# Side-chain swaps in a minibinder against a Nitrospirota Fe-S cluster protector protein

Target, the Fe-S cluster protector protein: MAIVHCTRCGADAEGLEQPPFPSGFGKEVQDSVCKTCWTAWEDMRVKVINEYRLNLGTPEHRTMLVNITRDFLGLKKPE

Starting binder, 81 residues: HLKEIRDFLDELTFILYANGGKGFKKLARKIIKEFIKSKKNPKETLKIMLRELKKDRKEFPFYAKMLKAIEKEVEKLIKEQ

This is the structural model for those sequences.
């Protein structure tokens, strides 16, 4: 279990044992965000999808979710 | 061409993760069909995508089940082209 300097909370804390999903973005999260902050985002993700009634079959809603996620975690926007 | 496919797969896996397991196959199929709709050679694009997914399964063994499910949807789409 690695220690990360979390981009969201700024703490040096326990990171994720593996990427939370199988991609470069998943690796970025593993390298950047502590376990506690990732768990907070997982709870927030449910609220965001329900509150905004996101349909992930819609490209605009997929872009919106990606942007909200990166903002919440303190990560730079994708290019 | 390859960079575009890699970027698409990176977003796709995040979106499928975020959506959860319900309707996984249907959502994956819809998003992939949307992506290839504008390509000059959709079948070639899907074949490259399949190759990249198999590499990803090797890199992310914990997610082999998820990645195989995506591969199956890609394989079905290849047959439909």
């Amino acid at each position: 279990m690695a220690i990360v300097h979390c981009t969201r909370c700024g703490a040096d804390a326990e990171g994720l044992e593996q990427p939370p999903f199988p991609s470069g973005f998943g690796k970025e999260v593993q390298d950047s965000v502590c376990k506690t902050c990732w768990t907070a985002w997982e709870d927030m993700r449910v609220k965001v999808i329900n509150e905004y009634r996101l349909n992930l079959g819609t490209p605009e809603h997929r872009t919106m979710l990606v942007n909200i996620t990166r903002d919440f975690l303190g990560l730079k926007k994708p290019e | 061409h390859l960079k575009e496919i890699r970027d698409f797969l990176d977003e796709l896996t995040f979106i499928l993760y975020a959506n959860g397991g319900k309707g996984f196959k249907k959502l994956a199929r819809k998003i992939i069909k949307e992506f290839i709709k504008s390509k000059k050679n959709p079948k070639e694009t899907l074949k490259i995508m399949l190759r990249e997914l198999k590499k990803d399964r090797k890199e992310f063994p914990f997610y082999a089940k998820m990645l195989k499910a995506i591969e199956k949807e890609v394989e079905k789409l290849i047959k439909e082209q």

The site comprised a proline-rich target loop, Gln18 to Ser23, and a helical surface where hydrophobic Phe25, Leu65 and Val66 lay alongside Arg45, Arg62 and the loop residue Leu56. All structures and binding outcomes were computed, not measured. Each mutant was compared with its parent, the best design so far, and all swaps were in the binder.

## 1. Positions 14 and 36

Phenylalanine 14 was changed to leucine and isoleucine 36 to glutamate. Phe14 had packed against target Phe21, Phe25, Trp41, Leu65, Val66 and Thr69; Ile36 had no persistent contact. The swaps were expected to lower affinity. Leu14 reached only target Phe21, Phe25 and Val66, suggesting an underfilled hydrophobic patch, although Glu36 may have contributed indirectly.

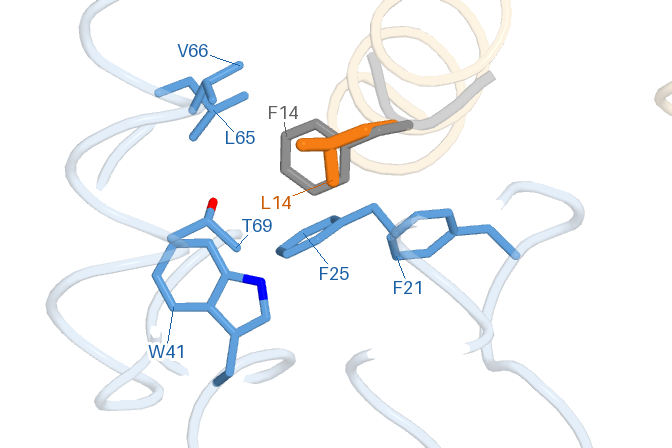
Phenylalanine 14 (gray) to leucine (orange), with target residues including Phe21, Phe25 and Val66 (blue). Here and below, any dashes link polar atoms that lie close in one sampled model; the discussion ignores those that don't recur across predictions.

## 2. Positions 17 and 31

Tyrosine 17 became isoleucine and isoleucine 31 became tryptophan. Tyr17 had touched target Phe21, Trp38 and Trp41 and hydrogen-bonded to Glu42; Ile31 had touched target Arg62. Engineered into the parent, the pair loosened predicted binding. Ile17 retained only target Phe21. Trp31 met target Leu56 and Gly57, perhaps displacing binder Asn19 and Leu27, which lost contact with Leu56.

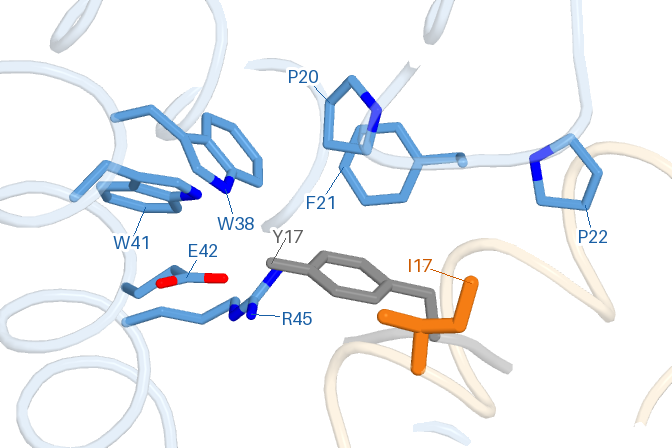
Tyrosine 17 to isoleucine, with target Phe21, Trp38, Trp41 and Glu42.

## 3. Positions 27 and 63

The swaps were leucine 27 to valine and tyrosine 63 to phenylalanine. Leu27 had touched target Leu56, while Tyr63 lay along target Pro19 to Pro22, hydrogen-bonding to the backbone. Predicted binding deteriorated in this mutant. Val27 fell short of the target, and Phe63 kept the packing but, lacking a hydroxyl, lost the hydrogen bonds. Either loss could have been responsible.

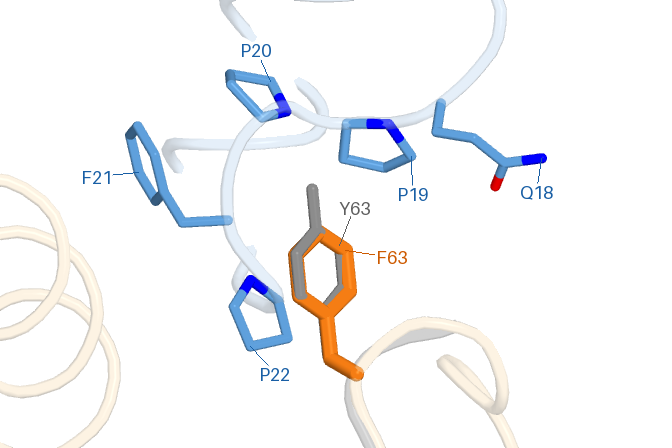
Tyrosine 63 to phenylalanine, with target Gln18 to Pro22.

## 4. Positions 10 and 51

Aspartate 10, which rested on target Ser23, became valine, and arginine 51, outside the interface, became lysine. In the modelled complex, the change was roughly affinity-neutral, and the parent was retained. Val10 still touched target Ser23, suggesting that this contact did not require a charge.

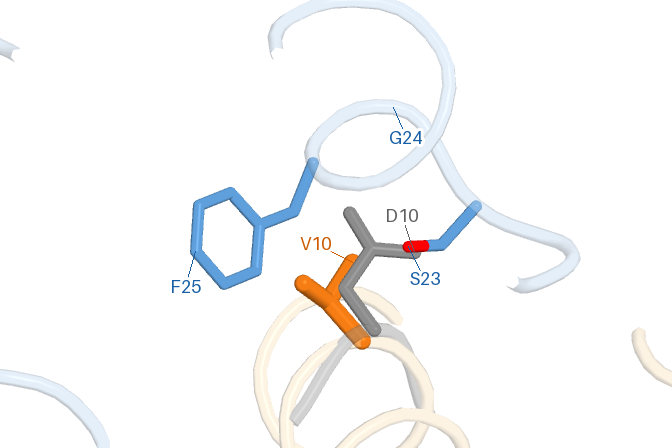
Aspartate 10 to valine, with target Ser23, Gly24 and Phe25.

## 5. Positions 14 and 17

Phenylalanine 14 to leucine was paired with tyrosine 17 to glycine. Both rings had contacted the target's aromatic residues, including Phe21 and Trp41. After the swaps, the binder was predicted to bind more loosely. Leu14 kept target Phe21 and Phe25 and gained a backbone hydrogen bond to Arg45, while Gly17 only grazed the surface. Reduced packing and glycine's poor helix propensity were plausible causes.

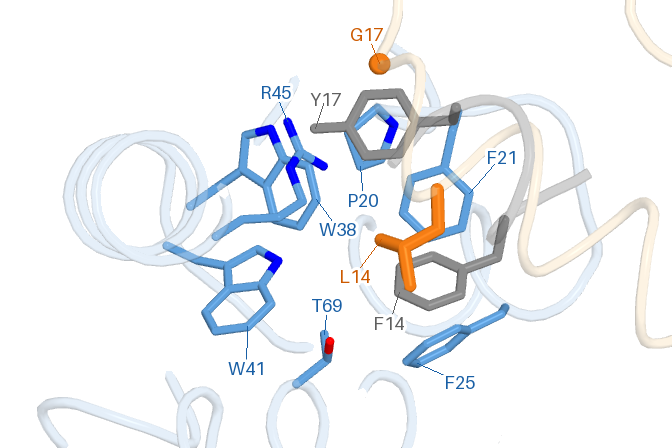
Phenylalanine 14 to leucine and tyrosine 17 to glycine, with target Phe21, Phe25, Trp41 and Arg45.

## 6. Positions 14 and 31

Phenylalanine 14, on the hydrophobic patch, became isoleucine, and isoleucine 31, against target Arg62, became arginine. These swaps were expected to lower affinity sharply. No reliable binding pose emerged, so lost aromatic packing and repulsion between the arginines remained conjectures.

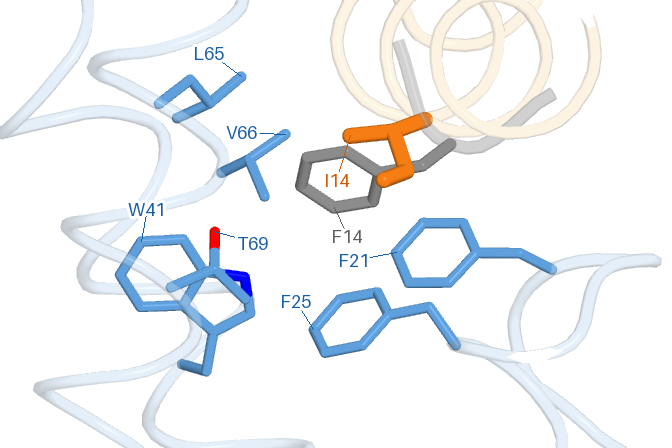
Phenylalanine 14 to isoleucine, with target Phe21, Phe25, Leu65 and Val66.

## 7. Positions 18 and 59

Alanine 18 was changed to serine and glutamate 59 to aspartate. The Ala18 backbone had hydrogen-bonded to target Arg45, and Glu59 had formed a salt bridge with target Lys27. Introduced into the parent, the pair roughly preserved predicted binding and was not adopted. Both interactions disappeared, but binder Tyr17 gained packing and a hydrogen bond with target Arg45, possibly compensating.

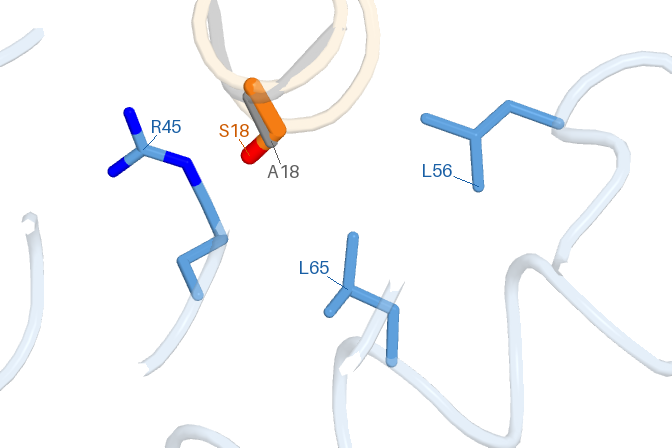
Alanine 18 to serine, with target Arg45, Leu56 and Leu65.

## 8. Positions 13 and 62

Threonine 13, which touched target Pro22, became isoleucine, and phenylalanine 62, which touched target Gln18, became asparagine. Modelled binding improved, and this mutant became the parent. Ile13 spread across target Phe21, Pro22 and Ser23, while Asn62 hydrogen-bonded to target Gln18. Broader loop coverage, a polar partner for the glutamine, or both may have helped.

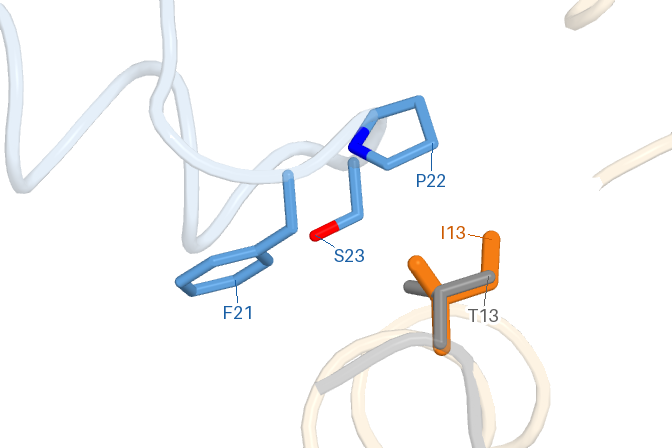
Threonine 13 to isoleucine, with target Phe21, Pro22 and Ser23.

## 9. Positions 17 and 34

The swaps were tyrosine 17 to serine and glutamate 34 to aspartate. In this parent, Tyr17 had contacted target Phe21, Trp38 and Glu42; Glu34 had touched target Pro59 and formed a salt bridge with Arg62. The change was computed to be affinity-enhancing, and both swaps were carried forward. Ser17 kept only target Phe21, Asp34 merely brushed target Gly57, and binder Ala18 settled against target Arg45. Binder Asp10 traded hydrogen bonds for packing at target Ser23. These changes, mostly losses, did not explain the gain.

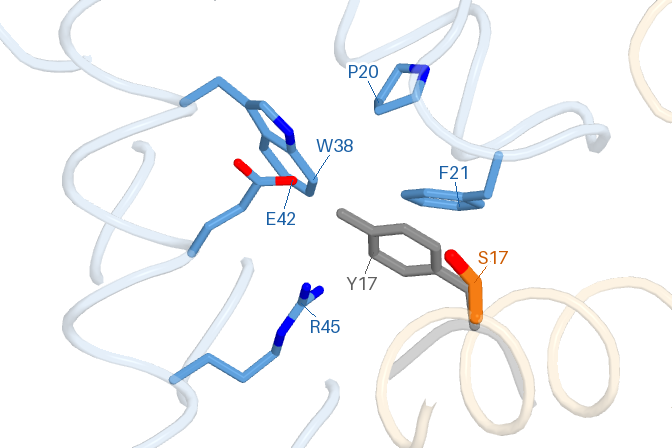
Tyrosine 17 to serine, with target Phe21, Trp38, Glu42 and Arg45.

## 10. Positions 15 and 66

Isoleucine 15, against target Leu56 and Arg62, became tryptophan, and methionine 66, against target Pro22, became isoleucine. Afterwards, the binder was predicted to bind far more loosely. Trp15 additionally reached target Ile49, Leu54 and Leu65, but Ile66 lost the target, and binder Ser17 and Lys30 also gave up contacts. The bulky indole may have shifted the binder, or the branched isoleucine may have lacked methionine's reach.

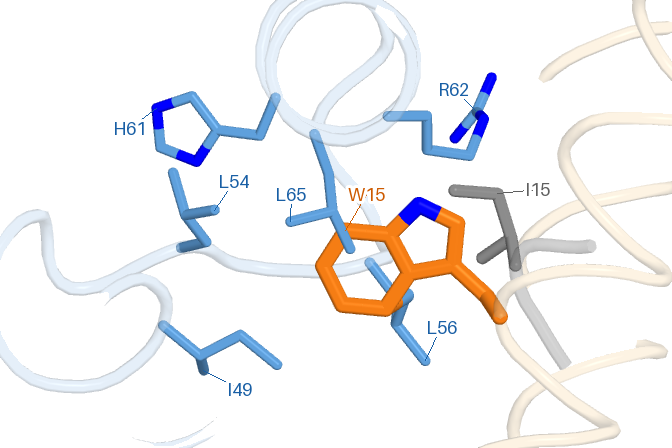
Isoleucine 15 to tryptophan, with target Ile49, Leu54, Leu56, Arg62 and Leu65.

## 11. Positions 15 and 18

Isoleucine 15 to glutamine accompanied alanine 18 to glutamate. Ile15 had touched target Leu56 and Arg62, and Ala18 had touched target Arg45. The swaps were expected to lower affinity greatly. Gln15 hydrogen-bonded to the target Arg62 backbone but lost Leu56; Glu18 gained a salt bridge with target Arg45 and a hydrogen bond to Trp41. The new bonds may not have repaid the cost of stripping water from these polar groups.

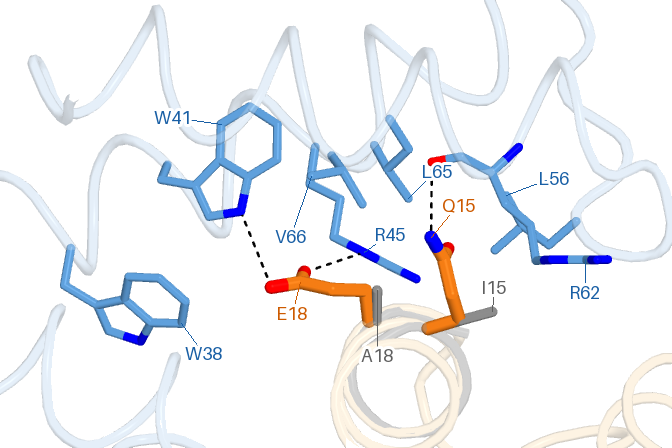
Alanine 18 to glutamate and isoleucine 15 to glutamine, with target Trp41, Arg45, Leu56 and Arg62.

## 12. Positions 14 and 19

Phenylalanine 14, still on the hydrophobic patch, became leucine, and asparagine 19, which skimmed target Leu56, became tyrosine. Built into the parent, the pair greatly loosened predicted binding. Leu14 lost target Leu65 and Thr69, while Tyr19 remained marginal. An underfilled patch again seemed plausible, although neither swap was tested alone.

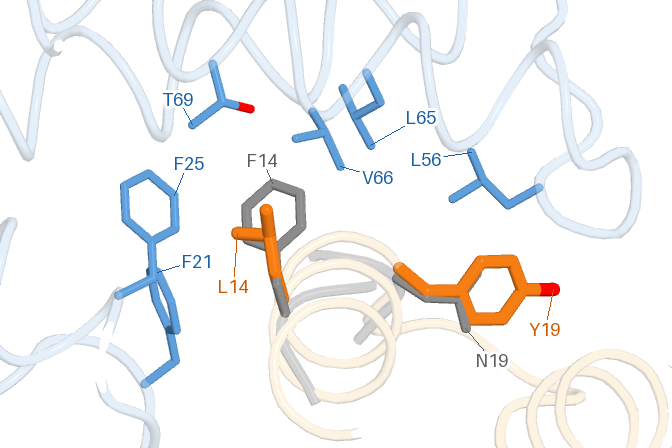
Phenylalanine 14 to leucine and asparagine 19 to tyrosine, with target Phe21, Phe25, Leu56 and Val66.

## 13. Positions 60 and 63

Phenylalanine 60 was changed to isoleucine and tyrosine 63 to tryptophan. Phe60 had covered target Pro19, Pro22, Ser23 and Lys27; Tyr63 had hydrogen-bonded to the backbone of target Pro19 and Pro20. For this mutant, computed binding deteriorated severely. Ile60 kept only target Pro22, and Trp63 lay on the loop without those bonds. Aromatic rings stack well on prolines, so losing either the Phe60 ring or the Tyr63 hydroxyl could have been costly.

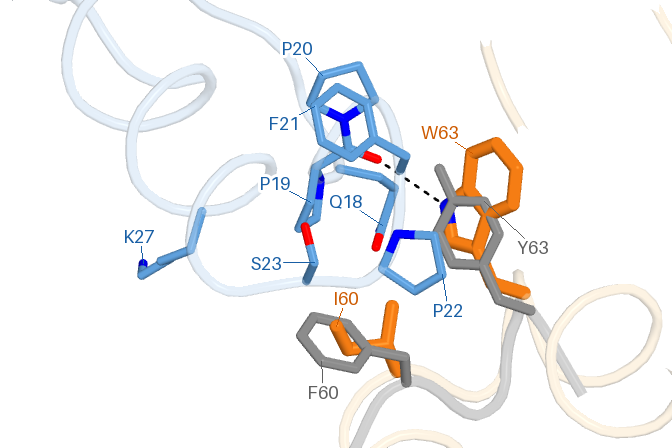
Tyrosine 63 to tryptophan and phenylalanine 60 to isoleucine, with target Gln18 to Ser23 and Lys27.

## 14. Positions 11 and 14

Glutamate 11, salt-bridged to target Arg62, and phenylalanine 14, on the hydrophobic patch, both became tryptophan. The change was predicted to be strongly affinity-reducing. The binder could not be placed with confidence, so no contacts were available to distinguish overcrowding from loss of the charge pair.

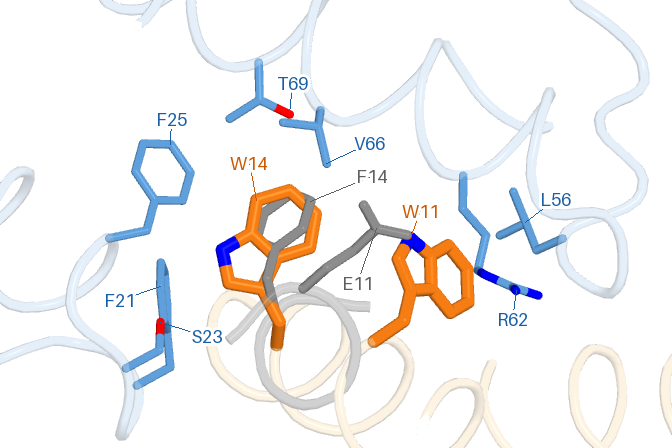
Phenylalanine 14 and glutamate 11 each to tryptophan, with target Phe21, Phe25 and Arg62.

## 15. Positions 34 and 63

Aspartate 34, lightly touching target Gly57, became tyrosine, and tyrosine 63, bonded to the target loop backbone, became valine. After these swaps, the binder was predicted to bind much more weakly. Its pose was uncertain. Valine offered neither ring nor hydroxyl to the loop, a possible cause, though added bulk at position 34 could also have interfered.

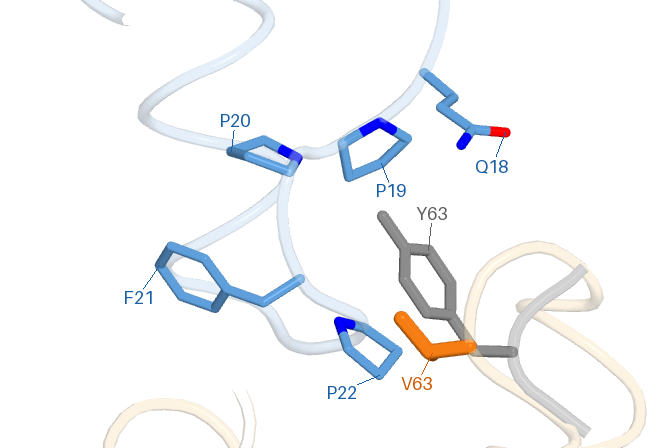
Tyrosine 63 to valine, overlaid on the parent's pose, with target Gln18 to Pro22.

## 16. Positions 13 and 21

Isoleucine 13, then touching target Pro22 and Ser23, became asparagine, and glycine 21, in a binder loop off the interface, became serine. The swaps were expected to raise affinity and were kept. Asn13 packed against target Pro22 and hydrogen-bonded to its backbone, while binder Tyr63 regained a bond to the target Phe21 backbone. Better pairing with the loop may have helped, although Ser21, still without lasting contact, could have acted indirectly.

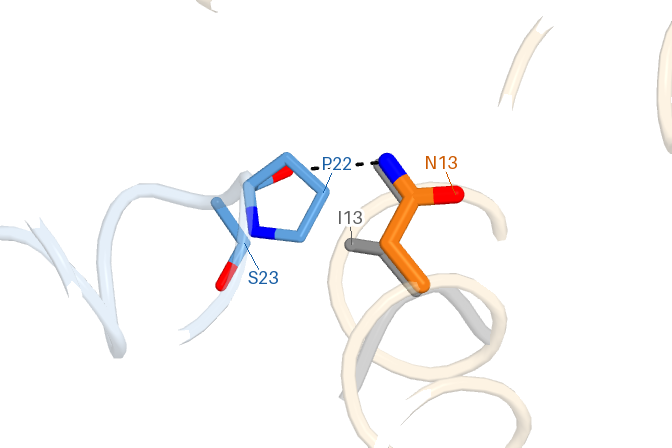
Isoleucine 13 to asparagine, with target Pro22 and Ser23.

## Final design and the target's preferences

Best design overall: HLKEIRDFLDELNFILSANGSKGFKKLARKIIKDFIKSKKNPKETLKIMLRELKKDRKEFPNYAKMLKAIEKEVEKLIKEQ

It carried Asn13, Ser17, Ser21, Asp34 and Asn62, from mutants 8, 9 and 16. It was predicted to bind far better than the starting design, with a confidently modelled interface.

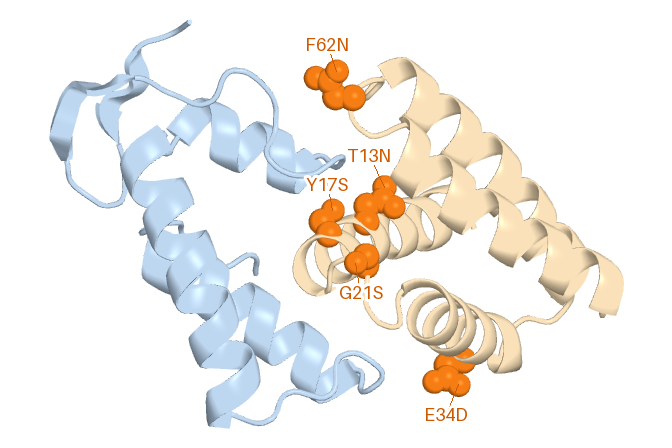
The final complex, with the target pale blue, the binder pale orange and side chains differing from the start as orange spheres.

The predictions favored a binder that combined hydrophobic packing on the target's helices with hydrogen bonding to its proline-rich loop. Because swaps came in pairs, preferences at single positions remained inferences. On the helical side, they favored binder Phe14 against target Phe21, Phe25, Leu65, Val66 and Thr69: every mutant replacing it, with a smaller or larger residue, fared worse. Aliphatic Ile15, Leu27 and Ile31 of the binder covered target Leu56 and Arg62, and binder Glu11 paired with that arginine.

Along the target loop, the predictions favored a ring at binder position 60, tyrosine's ring and hydroxyl at 63, methionine's reach at 66, and hydrogen-bonding asparagines at 13 and 62. Small residues suited position 18, whereas binder Tyr17 and the salt bridges from positions 34 and 59 appeared dispensable. The changes to avoid were replacing Phe14 or Tyr63 and placing bulky or strongly polar side chains at 15, 18 or 31, even where these added contacts.